# Editing an antibody Fv against a Rhodobacterales DUF3768 protein

The target is the DUF3768 domain-containing protein from Rhodobacterales, and the binder is an antibody Fv with a heavy and a light chain, each numbered sequentially from its first residue.

Target sequence: MSGTQWRTAAETTAMIRDLNDAFRKDLRGGKLLLSSGIIAKLGNETAALLRAISDFDHFSADDDPYGEHDFGCTSWQGDPIFWKIDYLDADTVLGYPDPADPDQTVRVLTVMMAWEY

Starting binder: VH: QVQLVQSGAEVKKPGASVKVSCRASGYYFELYLYSWVRQAPGQGLEWMGWITPLLDRTDYSQKLQGRVTMTTDTSTNTVYMELRTLQSDDTAVYYCARTLGWFLIFEGDEDTDVWGQGTTVTVSS VL: DVVMTQSPLSLPVTLGQPASISCRSSQSLVFVKGENELNWFQQGPGQSPRRLIYKASNRDSGVPDRFSGSGSGTDFTLKISRVEAEDVGVYYCMQDKYERYTFGGGTKVEIK

Folding the sequences together gives this model.
């Protein structure tokens, strides 16, 4: 059985946020999806952008209303860039994963130009 | 037109080190994962490790941990593999291979793997 | 590390006949969406390896349709429906679910 115990909603949000922050920094256990716009615009600069996203810490209420750190907006040489974390579920009965349970959830960090969203 | 071109054959004595280079052509060098795989004469393929320039990360096979170092030079699109304290059973053909990596998805079609031509390293006294 | 066991080690076949190669992993290779992180490689004499199959059953671009992969979990099979002379070589399974990739020991396909 999972080591997950009964939790408050605030505790669940904090667990999700911590998992999202950890994943954004090292991509362990998940995937990185790069849009065609990012590839075309940044080319060899893509690694620098991803390092800036790894260090991102300026979450706003507009961009992060639930405090889960699953979305952000930044600028790269004047161009607006979005990044987001989505949760994929391999095979749960519910059809959607529990983001607080890394055994159910494969995280995908998507990086895209704002106009690709 | 994507190629991996490896450095030439080397002959080494036991105890020495070897550093094999693998130069990638094309764009987006940092976005791929690069593996090194070796094959001793008459033997199967042995994965040695991978390096991801994007994440500045490596992972090495347990057998070779401590003796192998993989590095990159992004200015020349080159991956290096250095194997230290060579023994006669390190005699092998050393291949580099490029993939998108376990973590990376490009929007659009997936690429096939790309392999270098191999570098023969002979360790003899 | 995940142990990959292939059988047979040597597979002599008559041209035009089918061939079947087994691969077993010590741990389940099932991952996201029930996909299996199992690859098949072919290495002709004197050549670099090339991937034939990824995610257990998907042929790479340019791979003839006489090659097919199947299986799930820990047991996998590569089939060649009609062996041709160019299919001679060694076939390897490889898992990339875990960070330390591992190959099977190889199966040498030869023409009788």
């Amino acid at each position: 059985m999972s080591g997950t115990q009964w939790r408050t909603a605030a505790e669940t949000t904090a667990m999700i946020r911590d998992l999202n922050d950890a994943f954004r920094k090292d991509l362990r256990g998940g995937k990185l999806l790069l849009s065609s716009g990012i590839i075309a615009k940044l080319g060899n600069e893509t690694a620098a952008l991803l390092r800036a996203i790894s260090d991102f810490d300026h979450f706003s209420a507009d961009d992060d209303p639930y405090g889960e750190h699953d979305f952000g907006c930044t600028s790269w040489q004047g161009d607006p860039i979005f990044w987001k974390i989505d949760y994929l579920d391999a095979d749960t009965v519910l059809g959607y994963p529990d983001p607080a349970d890394p055994d159910q959830t494969v995280r995908v960090l998507t990086v895209m130009m704002a106009w690709e969203y | 037109q994507v190629q991996l071109v490896q450095s030439g054959a080397e002959v080494k004595k036991p105890g020495a080190s070897v550093k094999v280079s693998c130069r990638a052509s094309g764009y987006y060098f940092e976005l791929y994962l690069y593996s090194w795989v070796r094959q001793a004469p008459g033997q199967g393929l042995e994965w040695m490790g991978w390096i991801t320039p994007l994440l500045d990360r490596t992972d090495y096979s347990q057998k070779l941990q401590g003796r192998v170092t993989m590095t990159t030079d992004t200015s020349t699109n080159t991956v290096y593999m250095e194997l230290r304290t060579l023994q006669s059973d390190d005699t092998a053909v050393y291949y580099c291979a490029r993939t998108l990596g376990w973590f990376l998805i490009f929007e659009g079609d997936e690429d096939t793997d790309v392999w270098g031509q191999g570098t023969t390293v002979t360790v003899s006294s | 590390d995940v142990v990959m066991t292939q059988s047979p080690l040597s597979l002599p076949v008559t041209l035009g006949q089918p061939a079947s190669i087994s691969c077993r992993s010590s741990q389940s290779l099932v991952f996201v969406k029930g996909e299996n992180e199992l690859n098949w490689f072919q290495q002709g004499p004197g050549q670099s390896p090339r991937r034939l199959i990824y995610k257990a059953s998907n042929r790479d671009s340019g791979v003839p349709d006489r090659f097919s992969g199947s299986g799930s979990g820990t047991d996998f099979t590569l089939k060649i429906s009609r062996v041709e002379a160019e299919d001679v070589g060694v076939y390897y399974c490889m898992q990339d679910k875990y960070e330390r990739y591992t190959f099977g020991g190889g199966t040498k396909v030869e023409i009788k």

Every structure and binding effect described here was computed from structure-based predictions; none was measured.

## Heavy p.Leu54Asp and heavy p.Ile105Val

The mutant combining these substitutions was predicted to diminish binding by a wide margin, so the working design stayed as it was. Leu54, in the second heavy loop, had packed against target Ala47 and Leu50. Ile105, in the third, had lain against target Lys31 and Leu33. The model found no reliable placement for the mutant, so its contacts cannot be read. Aspartate's charge probably suits the greasy Ala47–Leu50 patch poorly, but the pair was not separated.

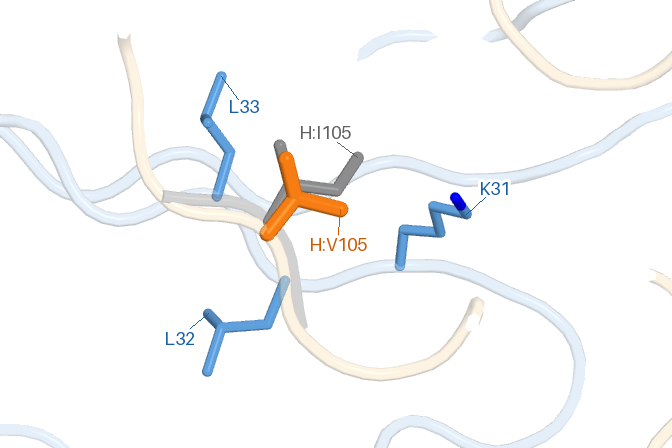
Heavy p.Ile105Val near target Lys31, Leu32 and Leu33, with the old side chain in gray, the new one in orange and target residues in blue. The close-ups each come from a single predicted structure, whose polar contacts are dashed; the text follows the consensus of the predictions, so the two can differ.

## Heavy p.Trp102Ser and light p.Phe31Trp

For this pair, the predicted effect was neutral, and neither substitution was kept. Heavy residue 102 touched target Lys31 through its backbone, and serine preserved that hydrogen bond. In the first light loop, Phe31 had rested on target Val106; tryptophan also reached Gly30 and Lys31. The larger aromatic surface probably explains the extra contacts, yet they brought no predicted gain.

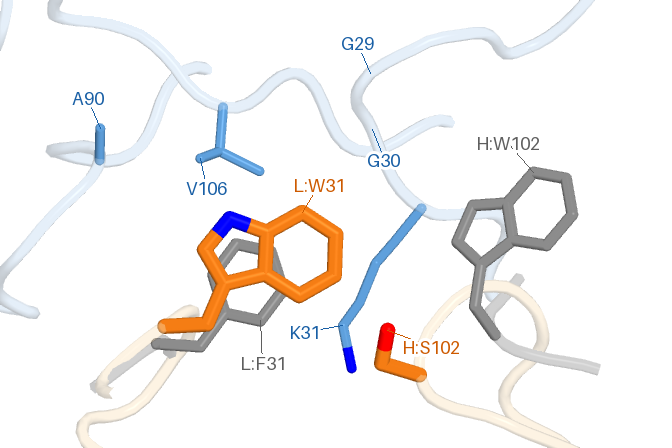
Light p.Phe31Trp and heavy p.Trp102Ser near target Gly29, Gly30, Lys31, Ala90 and Val106, with the old binder laid onto the new pose.

## Heavy p.Tyr28Trp and heavy p.Phe106Ser

By the score, this mutant was far inferior, and the working design did not change. Tyr28, in the first heavy loop, had packed on target Ile39 and Gly43, and its side chain had hydrogen-bonded to the backbone of Ile39. Phe106, in the third loop, had covered target Leu34 and Ile39. No trustworthy pose emerged for the mutant. Small, polar serine would be expected to cover those two hydrophobic residues less well, though the tryptophan may have contributed too.

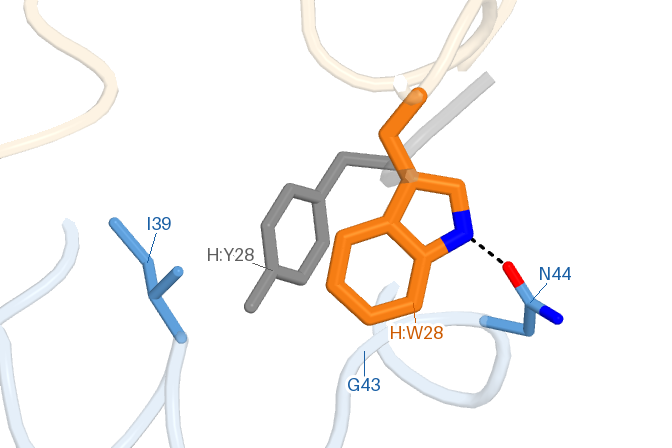
Heavy p.Tyr28Trp near target Ile39, Gly43 and Asn44.

## Heavy p.Phe106Ile and light p.Lys33Glu

Together these substitutions were predicted to boost binding, and both were carried forward. Ile106 kept its packing on target Ile39 but lost Leu34. Light residue 33, in the first light loop, moved from the edge of target Asp89 to the edge of Thr92. Elsewhere, heavy Tyr27 now packed on target Asn44, and the backbone of heavy Tyr28 hydrogen-bonded to the same residue. Isoleucine probably works because it remains hydrophobic, but the gain cannot be assigned to either substitution.

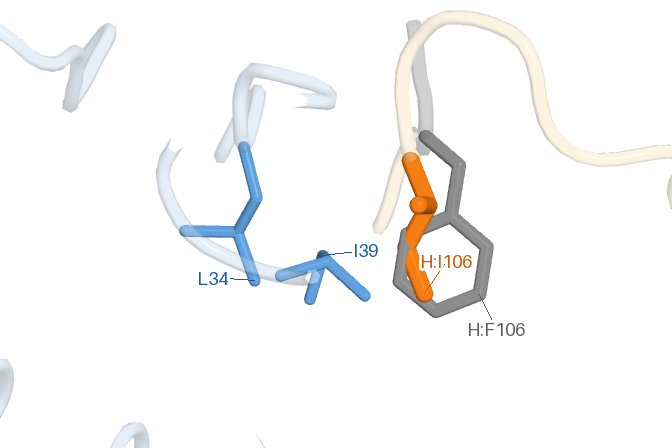
Heavy p.Phe106Ile near target Leu34 and Ile39.

## Heavy p.Leu54Asp and heavy p.Arg57Val

This mutant was predicted to bind much less well than the working design, which was retained. Leu54 had again been packing on target Ala47 and Leu50, while Arg57, also in the second heavy loop, lay along target Arg28 despite their matching charges. The model gave no dependable pose. Placing aspartate's charge against a hydrophobic patch is a plausible cause, but the loss of Arg57 could also matter.

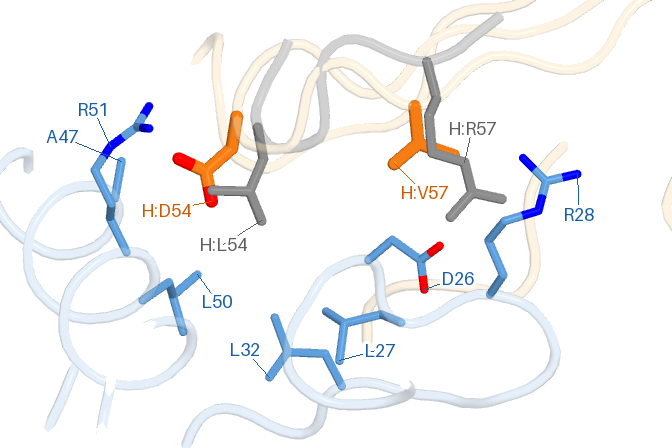
Heavy p.Leu54Asp and heavy p.Arg57Val near target Asp26, Leu27, Arg28, Leu32, Ala47, Leu50 and Arg51.

## Heavy p.Leu55Ile and heavy p.Ile105Thr

The mutant scored level with the working design, and neither substitution was adopted. Ile55 still packed on target Leu27 and added Asp26. Thr105 kept its backbone hydrogen bonds with target Leu32 and Leu34 and its packing on Leu33. Heavy Ile106 gained contact with target Leu34, while the Tyr28 side chain lost its hydrogen bond to Ile39. Leucine and isoleucine are similar in size and greasiness, which may be why position 55 changed so little.

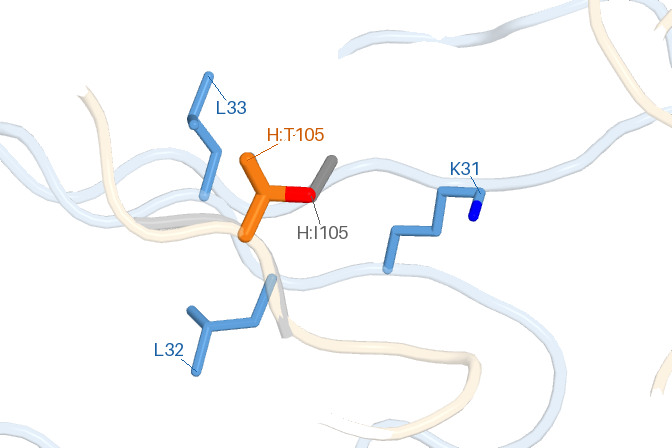
Heavy p.Ile105Thr near target Lys31, Leu32 and Leu33.

## Heavy p.Phe103Asp and light p.Phe31Gln

The predicted effect was negative, and the working design was left alone. Asp103 retained the backbone hydrogen bond with target Leu32. Light Phe31 had packed on target Lys31 and Val106, whereas glutamine made no lasting contact. Heavy Tyr27 also lost its packing on Asn44. Swapping an aromatic ring for a polar chain probably weakened the light-chain contact, although the aspartate's share is unknown.

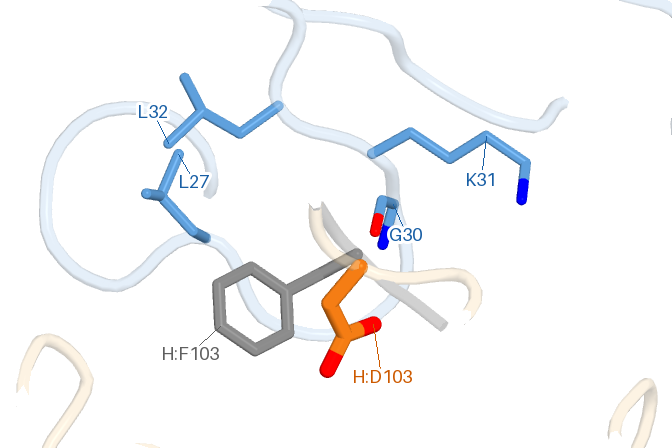
Heavy p.Phe103Asp near target Leu27, Gly30, Lys31 and Leu32.

## Heavy p.Tyr27Phe and heavy p.Phe103Leu

Binding was predicted to be essentially unchanged, and the pair was set aside. Phe27 lost the packing that Tyr27 had made on target Asn44, but neighboring Tyr28 took it up while giving up its hydrogen bonds to Ile39 and Asn44. Leu103 kept the backbone bond with target Leu32 and packed on Leu27. A hydrophobic side chain appears compatible with position 103, perhaps because Leu27 is itself hydrophobic.

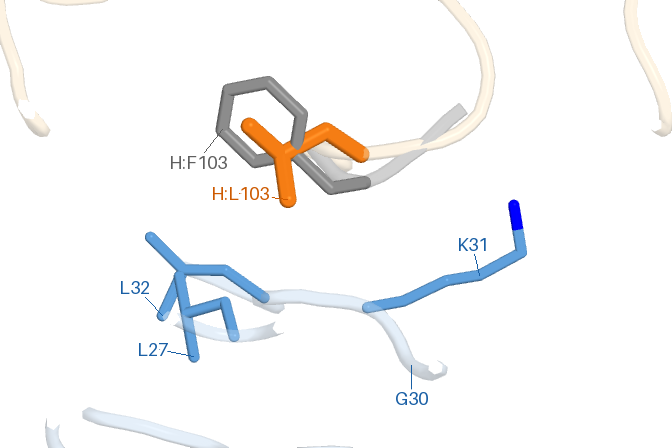
Heavy p.Phe103Leu near target Leu27, Gly30, Lys31 and Leu32.

## Heavy p.Ile105Glu and heavy p.Asp109Phe

This mutant was superior by the score, and both substitutions joined the working design. Glu105 formed a salt bridge with target Lys31, packed on Lys31 and Leu33, and kept the backbone hydrogen bonds with Leu32 and Leu34. Residue 109, also in the third heavy loop, had no steady target contact before or after. The opposite charges at 105 and Lys31 are a likely source of the gain, but a contribution from Phe109 cannot be excluded.

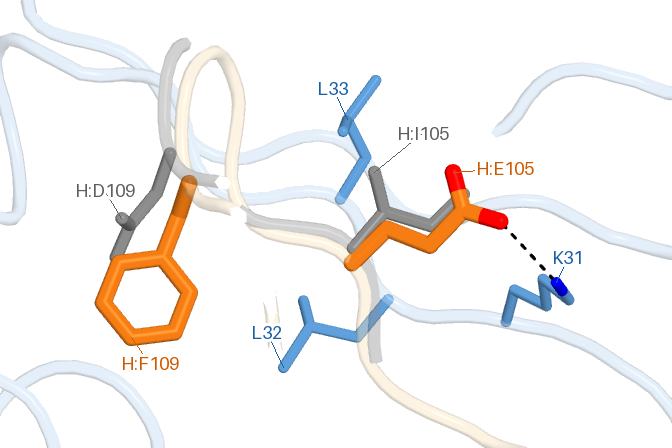
Heavy p.Ile105Glu and heavy p.Asp109Phe near target Lys31, Leu32 and Leu33.

## Heavy p.Tyr28Leu and heavy p.Leu54Arg

Combined, these substitutions were predicted to diminish binding, so neither was carried forward. Leu28 merely grazed target Gly43 and Asn44, where Tyr28 had packed on Ile39 and Gly43 and hydrogen-bonded to Asn44 through its backbone. Arg54 gained a side-chain hydrogen bond to the backbone of target Leu50 but lost Ala47 and sat near Arg51. That meeting of like charges may have been unfavorable, alongside the weaker contacts at 28.

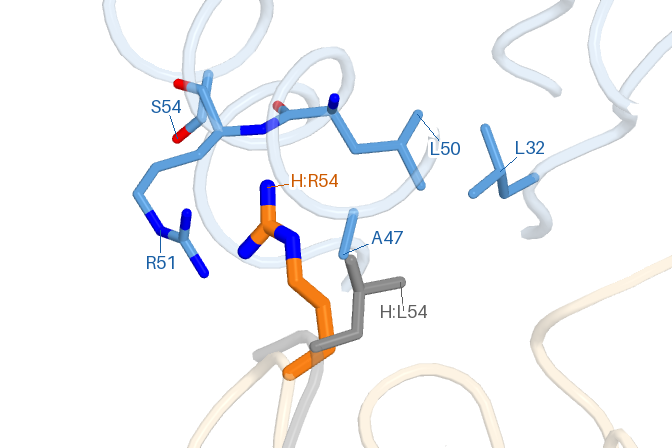
Heavy p.Leu54Arg near target Leu32, Ala47, Leu50, Arg51 and Ser54.

## Heavy p.Leu104Tyr and heavy p.Glu105Gln

The mutant was inferior by the score, and the working design stood. Tyr104 kept its packing on target Leu32 but lost Leu34. Gln105 preserved the backbone hydrogen bonds while losing the salt bridge with target Lys31. Glutamine has no charge to offer that lysine, a probable part of the cost; the altered packing at 104 may be another.

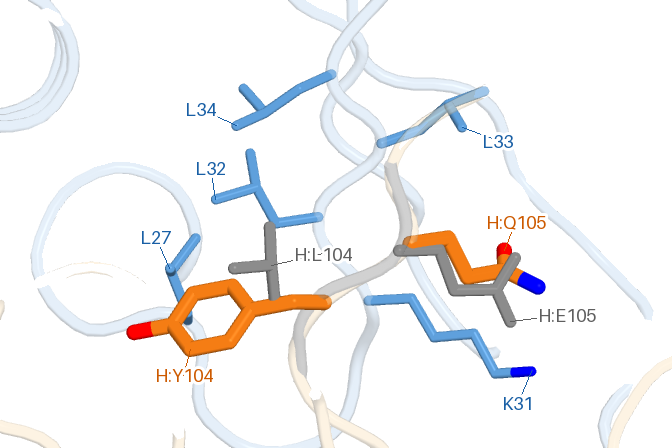
Heavy p.Glu105Gln and heavy p.Leu104Tyr near target Leu27, Lys31, Leu32, Leu33 and Leu34.

## Heavy p.Leu31Trp and heavy p.Leu104Arg

A large loss of binding was predicted for this mutant, and the working design remained in place. Leu31, in the first heavy loop, had packed on target Thr46 and Ala47, and Leu104 on target Leu32 and Leu34. No reliable pose was available to show what replaced those contacts. Arginine's charge is probably a poor match for the two leucines, but the bulky tryptophan was changed at the same time.

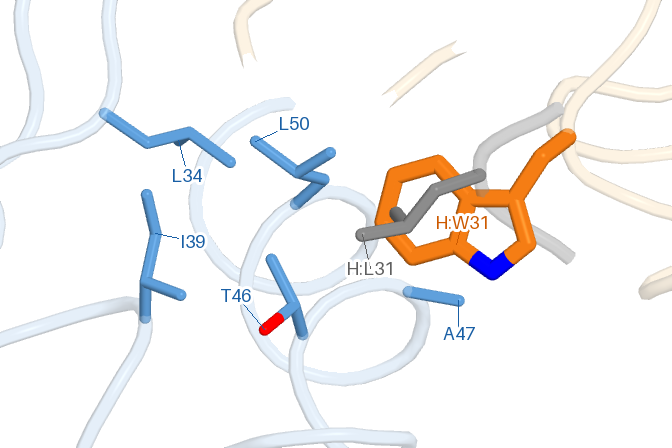
Heavy p.Leu31Trp near target Leu34, Ile39, Thr46, Ala47 and Leu50.

## Heavy p.Tyr28Arg and light p.Glu33Arg

The predicted effect was negative, so both original residues were retained. Arg28 hydrogen-bonded through its side chain to the backbones of target Ile39 and Gly43, but lost the packing on Ile39. Light Arg33 gave up Glu33's packing on target Leu88. A salt bridge between heavy Glu30 and target Arg51 also disappeared. Losing the aromatic ring at 28 may have outweighed the new hydrogen bonds, though the light-chain change clouds that reading.

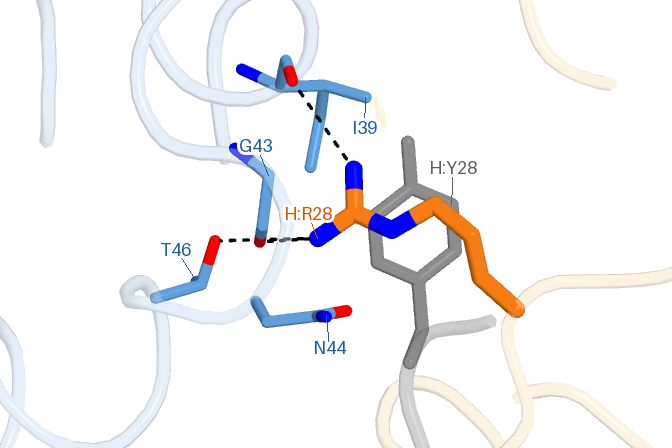
Heavy p.Tyr28Arg near target Ile39, Gly43, Asn44 and Thr46.

## Heavy p.Leu31Ile and heavy p.Leu104Gln

This pair was predicted to diminish binding greatly, and it was not adopted. Ile31 lost target Thr46 and Ala47, leaving only marginal contact with Ile39. Gln104 just grazed Leu32 and no longer met Leu34. Heavy Glu107 also lost its side-chain hydrogen bond to the backbone of Ser36. Glutamine's polarity probably suits the leucine pair badly, but the damage at 31 prevents a clean assignment.

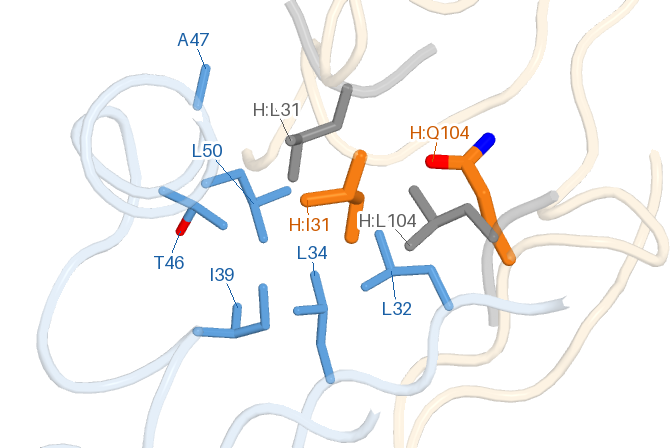
Heavy p.Leu31Ile and heavy p.Leu104Gln near target Leu32, Leu34, Ile39, Thr46, Ala47 and Leu50.

## Heavy p.Thr52Ser and heavy p.Pro53Leu

With these substitutions, the mutant was predicted to bind better, and both entered the working design. Residue 52, in the second heavy loop, had no steady target contact before or after. Leu53 lost the backbone hydrogen bond that Pro53 had made to target Arg51, and heavy Leu31 lost its packing on Ala47. The contacts therefore do not explain the improvement.

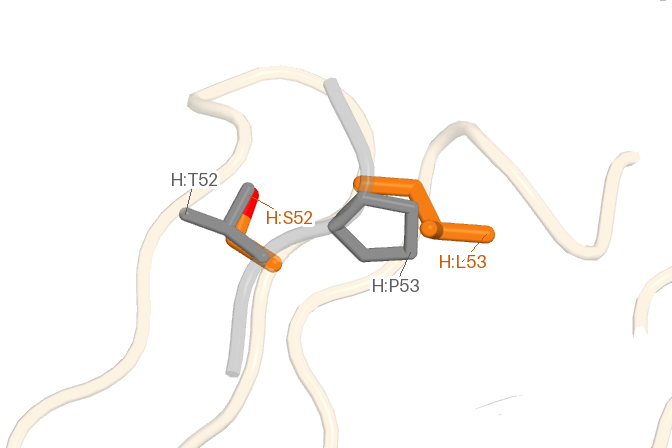
Heavy p.Pro53Leu and heavy p.Thr52Ser, with no target residue close enough to be drawn.

## Heavy p.Arg57Ser and light p.Phe31Gly

The score barely distinguished this mutant from the working design, which was kept. Ser57 replaced arginine's hydrogen bond to the backbone of target Asp26 with one to Arg28. Light Gly31 lost the packing on target Lys31 and Val106. Removing a like charge beside Arg28 may have offset some lost contact, but the two effects were not isolated.

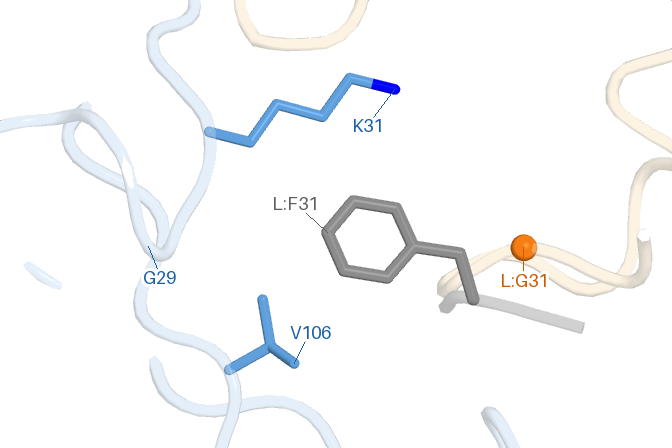
Light p.Phe31Gly near target Gly29, Lys31 and Val106.

## Heavy p.Arg57Glu and heavy p.Leu104Ile

By the score this mutant was inferior, and neither substitution was accepted. Glu57 formed a salt bridge with target Arg28, but arginine's hydrogen bond to Asp26 was gone. Ile104 still packed on target Leu32 and lost Leu34. Isoleucine is as hydrophobic as leucine but shaped differently, so fit may matter at 104; the change at 57 leaves this uncertain.

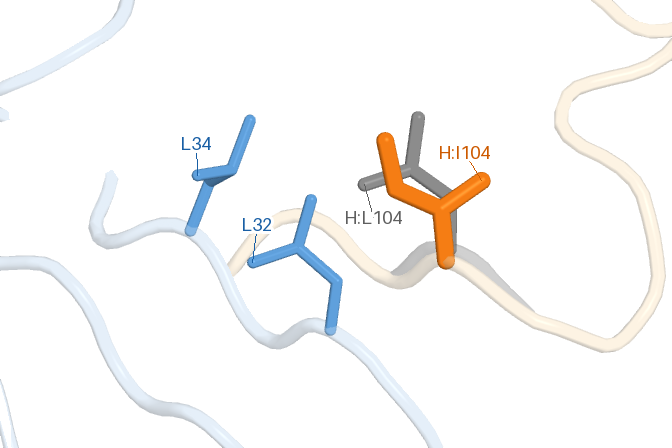
Heavy p.Leu104Ile near target Leu32 and Leu34.

The overall best was the working design carrying heavy p.Phe106Ile, p.Ile105Glu, p.Asp109Phe, p.Thr52Ser and p.Pro53Leu with light p.Lys33Glu. It was predicted to bind far better than the starting binder.

Final design: VH: QVQLVQSGAEVKKPGASVKVSCRASGYYFELYLYSWVRQAPGQGLEWMGWISLLLDRTDYSQKLQGRVTMTTDTSTNTVYMELRTLQSDDTAVYYCARTLGWFLEIEGFEDTDVWGQGTTVTVSS VL: DVVMTQSPLSLPVTLGQPASISCRSSQSLVFVEGENELNWFQQGPGQSPRRLIYKASNRDSGVPDRFSGSGSGTDFTLKISRVEAEDVGVYYCMQDKYERYTFGGGTKVEIK

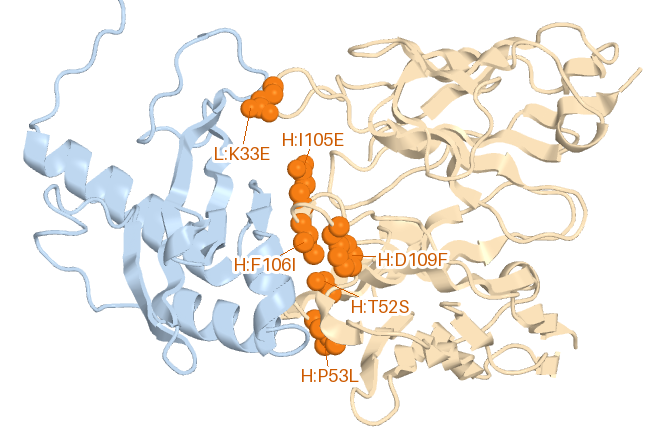
The whole final complex, with the target in pale blue, the binder in pale orange and side chains that differ from the start as orange spheres.

## What this target wants from a binder

The predictions favor a third heavy loop that runs its backbone along target Leu32 and Leu34, with hydrophobic side chains at 104 and 106. Leucine is the safest choice at 104: tyrosine, arginine, glutamine and isoleucine all appeared in inferior mutants, though always with a partner. Isoleucine suits 106. At 105, glutamate is favored for its charge pairing with target Lys31. Position 103 appears to tolerate phenylalanine or leucine; aspartate is doubtful.

In the other heavy loops, the predictions favor tyrosine at 28 and leucine at 31 and 54, facing target Ile39, Thr46, Ala47 and Leu50. Charge at 54 is best avoided, since both aspartate and arginine came with losses. Position 57 is less clear: serine was tolerated, while valine and glutamate appeared in weaker pairs.

The light chain looks more forgiving at 31, where tryptophan and glycine came in neutral pairs, though glutamine came in a weaker one. Glutamate at 33 accompanied a gain and arginine a loss, neither in isolation. The benefits that came with changes at heavy 52, 53 and 109 have no clear contact-based explanation, so they are weak grounds for a general rule.